An aspartate flanked by small strand residues lay at the center of the site studied on the putative auto-transporter adhesin head GIN domain-containing protein from Sphingomonadales. The binder was a nanobody (VHH). All complexes were modeled, and all binding outcomes were predicted from them rather than measured.

Target sequence: MLRNFARALAGVAVMGLATSLAGCDGGNISFNGKKGVPLADLDLSGAAPTGIALLGPDNVRITRGDKLAITVEGEGADKLRFALSEGQLGITREDWKLGQSTRAATVNVTLPALSEVVLAGSGNLTTDQLGGSDAKITVAGSGVVEARAIDAQKLGIDVVGSGKLRAAGKARELKMTVAGSGDAEMDGLTVDDVKVDVAGSGNARFASIGHVNANIMGSGEVRVFGRATCKVSAMGSGKLVCENGVTPNSDKDTAGAADASEDADGQ

Starting nanobody: QLQLVESGGGLVQAGGSLRLSCTASGSVDNMGWFRQGPGKEREFVAYIIIGYGTHLYADSVKGRFTISRDNAKNTLYLQMNSLKSEDTAVYYCAAKNWRDDGRLVWGKGTRVTVSS

A model of the two together, with the target as the first chain:
């Protein structure tokens, strides 16, 4: 062929078109600087992505399979928009606006390997896989992510806002933040070593028999299942609950002036 | 170790505006603003997932506050408009880099006082 097939990322022209979408459409989110296209216009000729981002109110179901495949269903599926860039698949909705009443569409994605998921907005994302040497989950907004079979060396988790993460599986290392009022419900996730930050009133639960180091600022709670060695630095009324008890993290009391035991005494 | 330096706090009258800045000493993946009012717990204000360009706001500040970033200066901004007395707080910058510790690093805070 044909240099005309370099049409692909005529996305350069799409960038110009995205700037011409003036006005307050509010819900159209450029993904890595690219405006999304309908599924029929998405160029699938490259390698399968290893990351998926859902930006909006819709549903995404991810399953393991040999090749990338995408199907859509539900009312409003014709309003879905897709972008592939830098190994990431972005999924959003044309003219999505906060507070708009919409019937959510569902996107089914099959791919060989998944190491990163992002949910930004009020939608739902489920996956039966997530892993590799460095895996990441971001729940940003009020939506829900469920990751049923994590198998990672390093796992990073961000829950920011009021959303929820449900997760199960295993990881060697977990580095997690719960910022706001959201929750990480991961009773079935077994982790060797954990570093967790809670800022606000959100909560986290997971299993460990290794080492858990928590920083808690506010009223949130971290609960550990299993007989892990646990250390905490707390400012406010929040706490770390471990089966073997908890000792102060003396090298991690910098974010707050006092640990939770001083506040608990009312002194 | 990632370091964060906030600036821009001060005294402002209700209805006024103020812009906070936070400069990070190294690479960051996520950044945000939190605040702690008198006698209150630290609460979420605004957050950016840099790689995705995603901006999040607490309901109490939507439409009044705007978070933004200057990538070249590695600086996060919070433009605060239509300020109310309940916006009085110490404002803290927070950031993380997944490749380093992956935990939020906090600035020392900058005070905002909104007078009636």
């Amino acid at each position: 062929m044909l240099r005309n097939f370099a049409r692909a990322l005529a996305g350069v022209a799409v960038m110009g078109l995205a700037t011409s979408l003036a006005g307050c459409d509010g819900g159209n989110i450029s993904f890595n600087g690219k405006k999304g296209v309908p599924l029929a216009d998405l160029d699938l000729s490259g390698a399968a992505p290893t990351g998926i981002a859902l930006l909006g109110p819709d549903n995404v179901r991810i399953t393991r399979g040999d090749k990338l495949a995408i199907t859509v269903e539900g009312e409003g599926a014709d309003k879905l928009r897709f972008a592939l860039s830098e190994g990431q698949l972005g999924i959003t909705r044309e003219d999505w606006k906060l507070g708009q009443s919409t019937r959510a569409a569902t996107v089914n994605v099959t791919l060989p390997a998944l190491s990163e998921v992002v949910l930004a907005g009020s939608g739902n994302l489920t996956t039966d896989q997530l892993g590799g040497s460095d895996a990441k989950i971001t729940v940003a907004g009020s939506g829900v992510v469920e990751a049923r079979a994590i198998d990672a060396q390093k796992l990073g988790i961000d829950v920011v806002g009021s959303g929820k993460l449900r997760a199960a599986g295993k990881a060697r290392e977990l580095k997690m933040t719960v910022a706001g009022s959201g929750d990480a419900e991961m009773d079935g996730l077994t982790v060797d070593d954990v570093k967790v930050d809670v800022a606000g009133s959100g909560n986290a639960r997971f299993a460990s028999i290794g080492h858990v180091n928590a920083n808690i600022m506010g009223s949130g709670e971290v609960r550990v299942f299993g007989r892990a060695t646990c250390k905490v630095s707390a400012m406010g009324s929040g706490k770390l609950v471990c089966e073997n008890g908890v000792t102060p993290n003396s090298d991690k009391d910098t974010a707050g002036a006092a640990d939770a035991s001083e506040d608990a005494d009312g002194q | 170790q990632l370091q964060l330096v906030e600036s821009g706090g001060g005294l402002v009258q209700a209805g006024g505006s103020l812009r906070l800045s936070c400069t990070a000493s190294g690479s960051v993946d996520n950044m945000g603003w939190f605040r702690q009012g008198p006698g209150k717990e630290r609460e979420f204000v605004a957050y950016i997932i840099i790689g995705y360009g995603t901006h999040l706001y607490a309901d109490s500040v939507k439409g009044r506050f705007t978070i933004s970033r200057d990538n070249a200066k590695n600086t996060l901004y919070l433009q605060m408009n239509s300020l109310k007395s309940e916006d009085t707080a110490v404002y803290y910058c927070a950031a993380k880099n997944w490749r380093d510790d992956g935990r939020l690093v906090w600035g020392k805070g900058t005070r905002v006082t909104v007078s009636s």

Numbering was sequential along each chain, with no antibody scheme applied. The central aspartate, target D158, initially met binder N30, Y47, K96 and W98. Every mutation was in the binder, and each step was compared with the parent sequence, the best design up to that point.

With Y47→T + I49→T, predicted binding was essentially unchanged, and the parent sequence was retained. T47 still touched target V160 but lacked the tyrosine's hydrogen bond to D158, while T49 left target T138. New contacts in a shifted pose, including one between binder L56 and target V160, may have compensated.

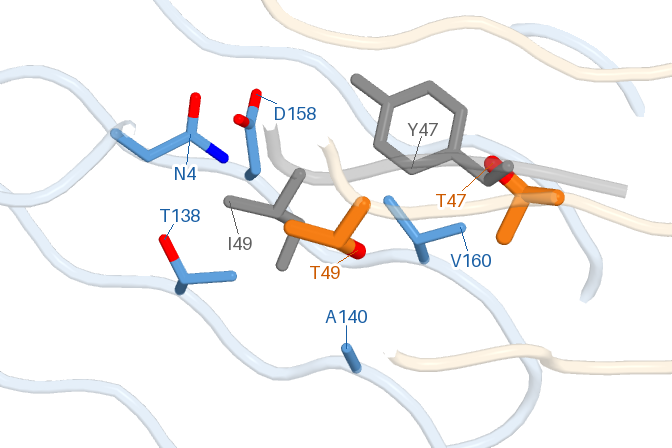
Y47→T + I49→T is shown with old side chains in gray, new ones in orange, and target T138, A140, D158 and V160 in blue. The close-ups each come from a single predicted structure, whose polar contacts are dashed; the discussion ignores those that don't recur across predictions.

Predicted affinity fell sharply with L56→R + G102→E. Leucine had rested against target A140; arginine hydrogen-bonded to the backbone of target A120 and A140 as the pose moved. E102 found no stable partner. A long, charged side chain may have suited the alanine patch poorly, although neither mutation was tested alone.

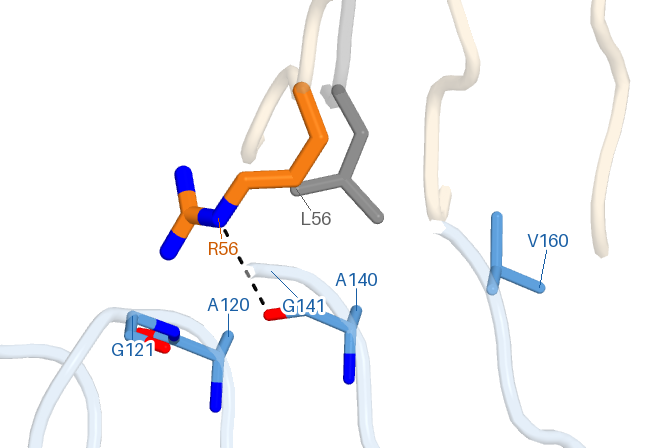
L56→R is shown with target A120, A140 and G141.

G51→R + L104→Y had a positive predicted effect and was carried forward. Where glycine had only grazed target N32, R51 formed a salt bridge with target E116. Y104 preserved the leucine's contact with target T177 and its backbone hydrogen bond to D197. The new charge pair was a plausible cause, but it was not isolated.

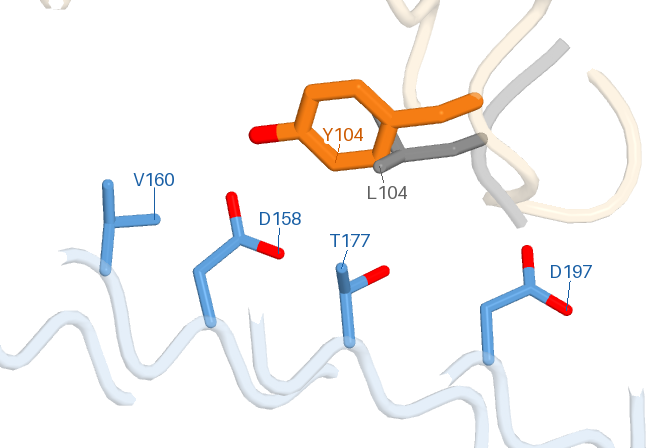
L104→Y is shown with target T177 and D197.

R51→N + L56→Y was inferior by the score to this new parent sequence. Neutral asparagine gave up the salt bridge to target E116, and Y56 spread across target A140, G141, V160 and G161 in an altered pose. Either the lost charge or the added bulk could have been responsible.

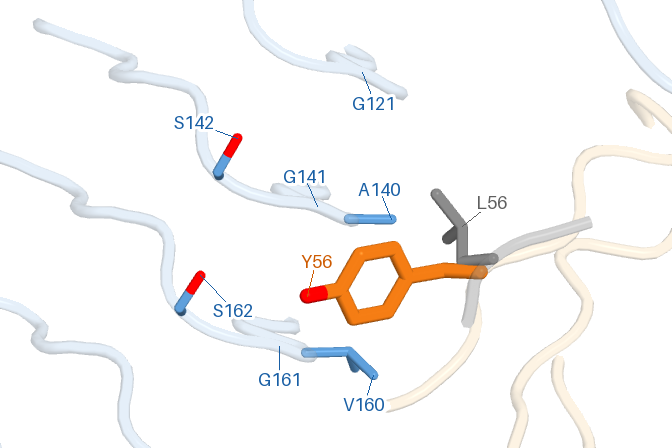
L56→Y is shown with target A140, G141, V160 and G161.

Y47→F + Y52→A reduced predicted binding. F47 stayed against target V160. Y52 had contacted target F31, A53 and V118 and hydrogen-bonded to Q88, whereas alanine reached only F31, suggesting that this truncation was the costlier mutation.

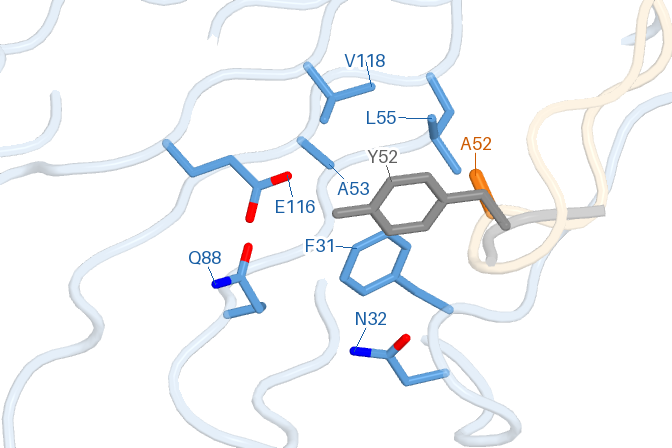
Y52→A is shown with target F31, A53, Q88 and V118.

Predicted affinity rose with D100→E + Y104→L, which gave the next parent sequence. The restored leucine lay against target T177. The pose shifted, and backbone hydrogen bonds from positions 100 and 104 to target K175 and D197 were lost, as was the bond from binder N30 to target D158. Binder R51 gained a hydrogen bond to target Q88, and binder L56 reached target A120. Contacts at the mutated positions did not explain the gain.

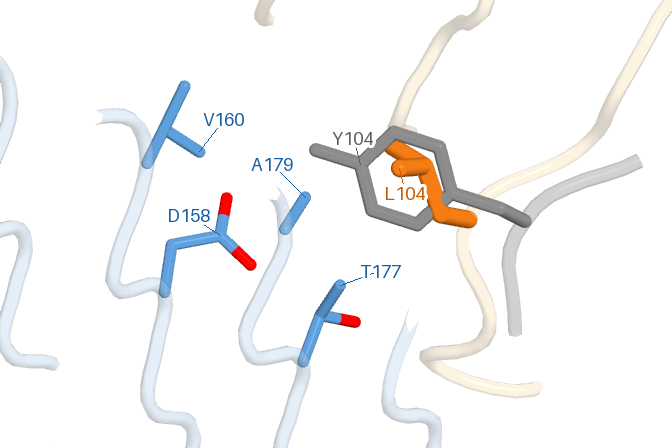
Y104→L is shown with target V160, T177 and A179.

The predicted effect of Y47→V + R103→H was negative. V47 kept contact with target V160 but could not hydrogen-bond to D158. H103 hydrogen-bonded to target D197 and touched more of its surroundings than arginine had. A largely neutral histidine may nevertheless have been a poorer partner for that acid.

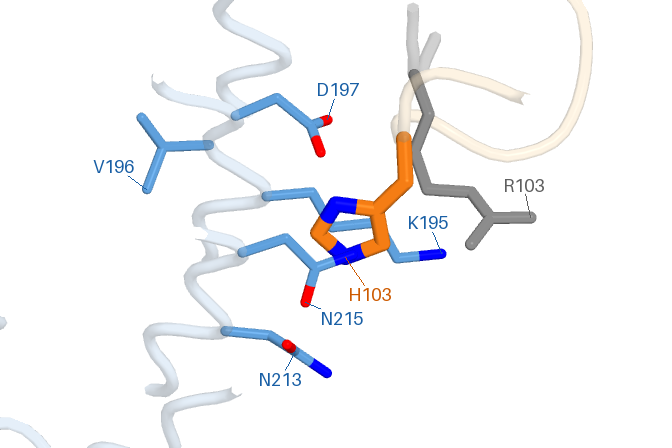
R103→H is shown with target K195, D197, N213 and N215.

Y47→I + K96→H greatly reduced predicted binding. Target D158 lost its hydrogen bond from binder Y47, and its salt bridge with binder K96 gave way to a hydrogen bond from histidine. Binder R51 also approached the like-charged target K136. Because loss of the Y47 bond had been tolerated in the first step, the missing lysine charge seemed the likelier cause.

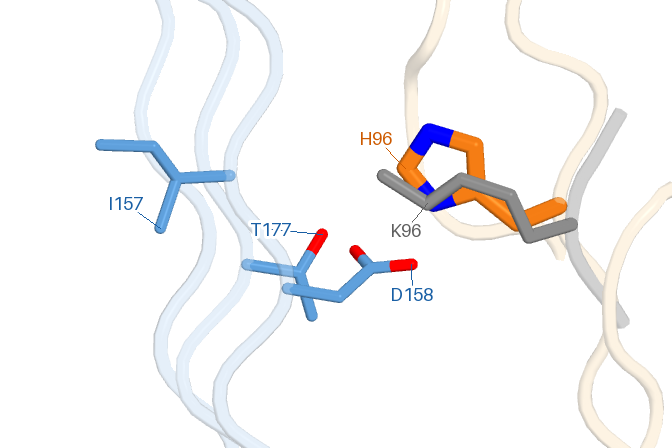
K96→H is shown with target I157, D158 and T177.

G53→P + T54→I + W98→N was superior by the score and became the parent sequence. I54 extended the threonine's contact with target A120 to A140, plausibly a better nonpolar match for two alanines. P53 made only glancing contact, as glycine had. N98 relinquished the tryptophan's packing along target K136 and G156 to D158, while in the shifted pose binder N30 regained its bond to target D158. The three contributions could not be separated.

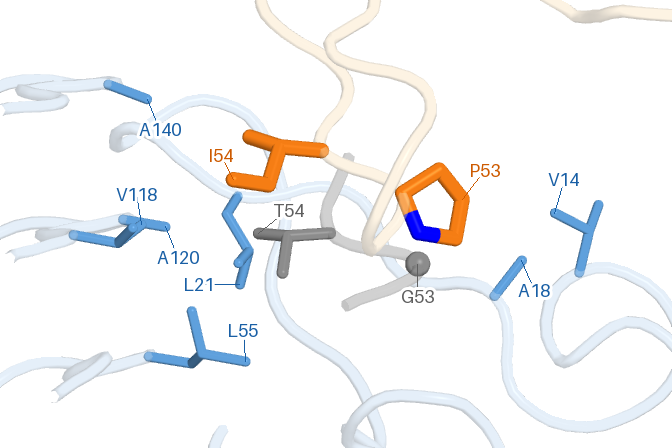
T54→I and G53→P are shown with target V14, A120 and A140.

A large fall in predicted affinity followed I49→H + I54→V + L56→F. Position 49 remained marginal to the interface. V54 exchanged target A140 for target L55, and F56 exchanged target V160 for G141. Binder F44 also left target A179, suggesting a disturbance that reached beyond the mutated patch.

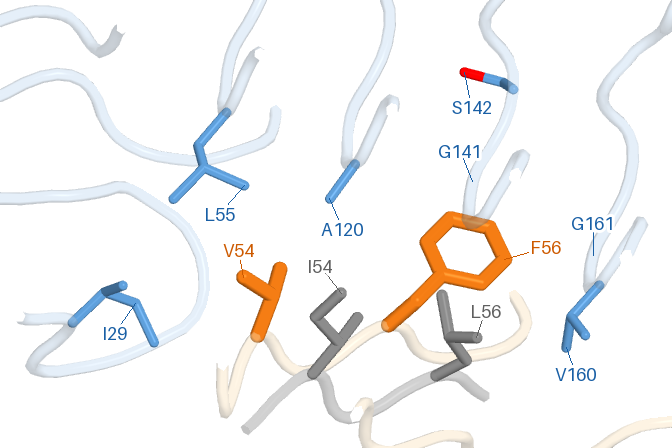
L56→F and I54→V are shown with target L55, A120, G141 and V160.

For Y52→L + H55→F, the predicted effect was negative. L52 retained target V118 but lost F31 and the hydrogen bond to Q88, while neither residue at binder position 55 held a lasting contact. This again suggested a role for the tyrosine's ring and hydroxyl.

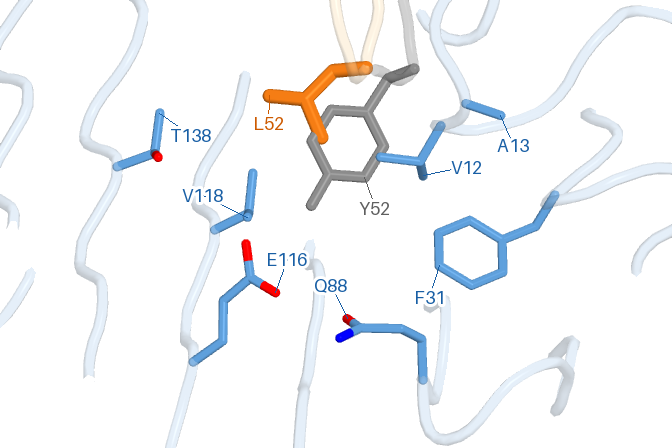
Y52→L is shown with target F31, Q88 and V118.

H55→A + L56→F + K96→H was far inferior by the score. A55 gained a backbone hydrogen bond with target G23, and F56 touched a wider area but left target V160. H96 lost both the salt bridge to target D158 and the hydrogen bond to T177. The added contacts apparently could not offset these losses.

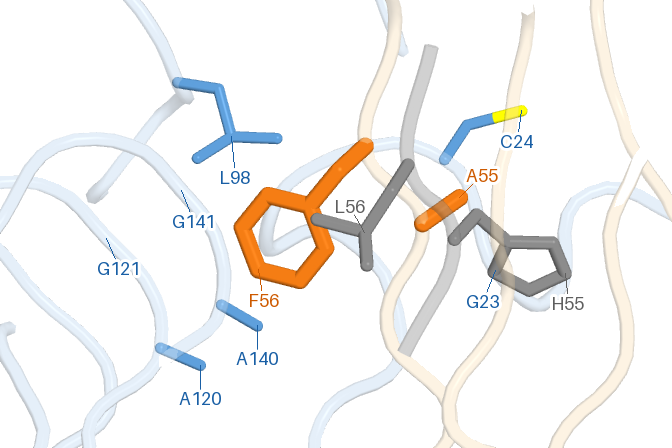
L56→F and H55→A are shown with target G23, L98, A120 and A140.

Predicted binding was reduced by R51→D + G102→P. Reversing the charge removed the salt bridge to target E116 and left D51 without a consistent partner, as might be expected near another acid. P102 settled against target K175, but the pose changed, and binder N30 and Y52 lost their hydrogen bonds to target D158 and Q88.

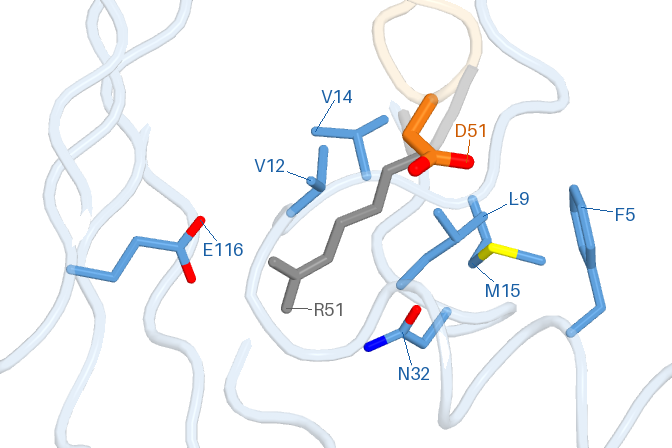
R51→D is shown with target V14, N32 and E116.

L56→Y + L104→H had a strongly negative predicted effect. Both added hydrogen bonds, Y56 to the backbone of target A140 and G141, and H104 to target D197. However, binder F44 came away from target V160 and A179 as the pose shifted, and that nonpolar packing may have mattered more.

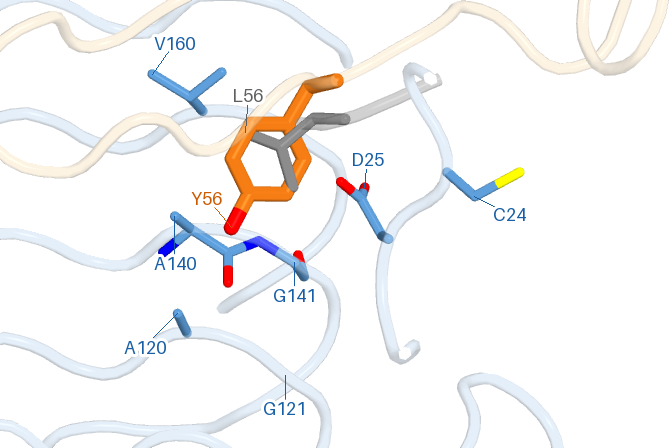
L56→Y is shown with target A140, G141 and V160.

With D101→L + G102→R + R103→H, predicted affinity fell. L101 lost the aspartate's faint contacts, and R102 placed a positive charge beside target K175. H103 hydrogen-bonded to target D197 in place of the arginine's salt bridge. Poorer charge matching was a reasonable explanation.

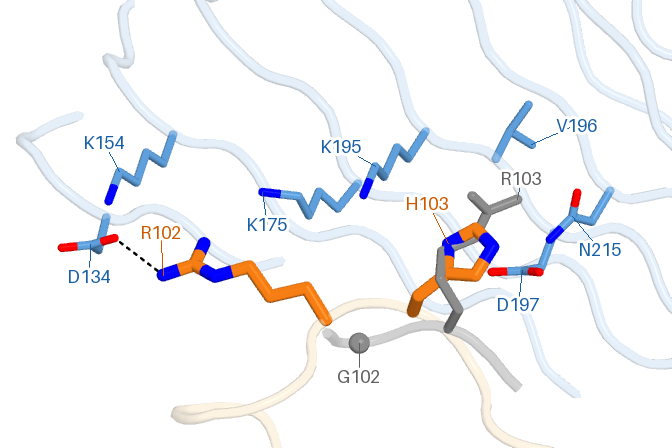
R103→H and G102→R are shown with target K175, K195 and D197.

Y52→F + L56→Y was inferior by the score. Lacking a hydroxyl, F52 lost the bond to target Q88, and it traded target F31 for L55. Y56 met target G141 instead of A140 and V160, while binder I54 also left target A140. Either mutation could have contributed.

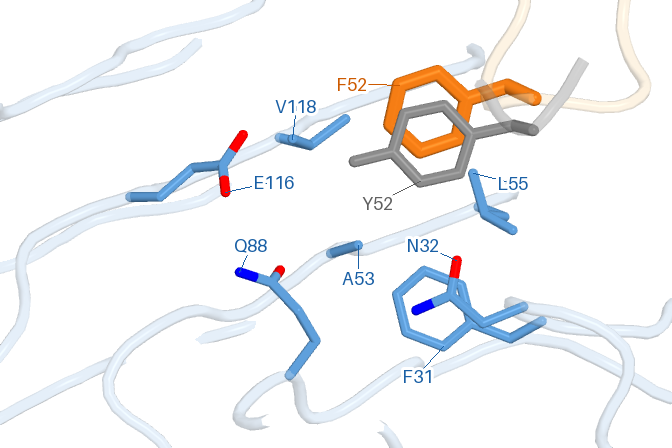
Y52→F is shown with target F31, L55, Q88 and V118.

The best design overall came from the ninth step and carried G51→R + G53→P + T54→I + W98→N + D100→E relative to the start. Its predicted binding was greatly improved, and its interface was modeled with confidence.

Final nanobody: QLQLVESGGGLVQAGGSLRLSCTASGSVDNMGWFRQGPGKEREFVAYIIIRYPIHLYADSVKGRFTISRDNAKNTLYLQMNSLKSEDTAVYYCAAKNNREDGRLVWGKGTRVTVSS

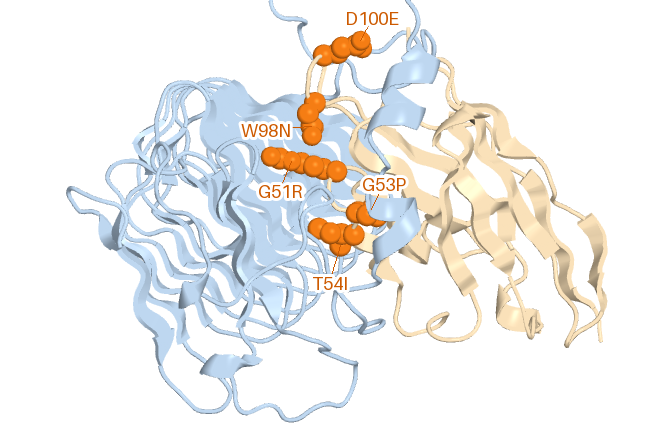
The whole final complex is shown with the target in pale blue, the binder in pale orange, and side chains that differ from the start as orange spheres.

Although mutations were always tested in groups, the predictions favored a positive binder side chain at each of three target acids: K96 at D158, R51 at E116 and R103 at D197. They also favored tyrosine at binder position 52, with its ring against target F31 and V118 and a hydrogen bond to Q88. Aliphatic binder residues I54 and L56 suited the small side chains of target A120, A140 and V160. Binder F34, F44, L104 and W106 covered the neighboring target surface from V160 to M217, and binder E41 hydrogen-bonded to the target loop at S237.

The predictions disfavored variants with an aromatic residue or arginine at binder position 56, histidine at 96 or 103, a neutral or acidic replacement for R51, or any tested substitute for Y52. Extra hydrogen bonds or broader contact did not rescue predicted binding in these variants.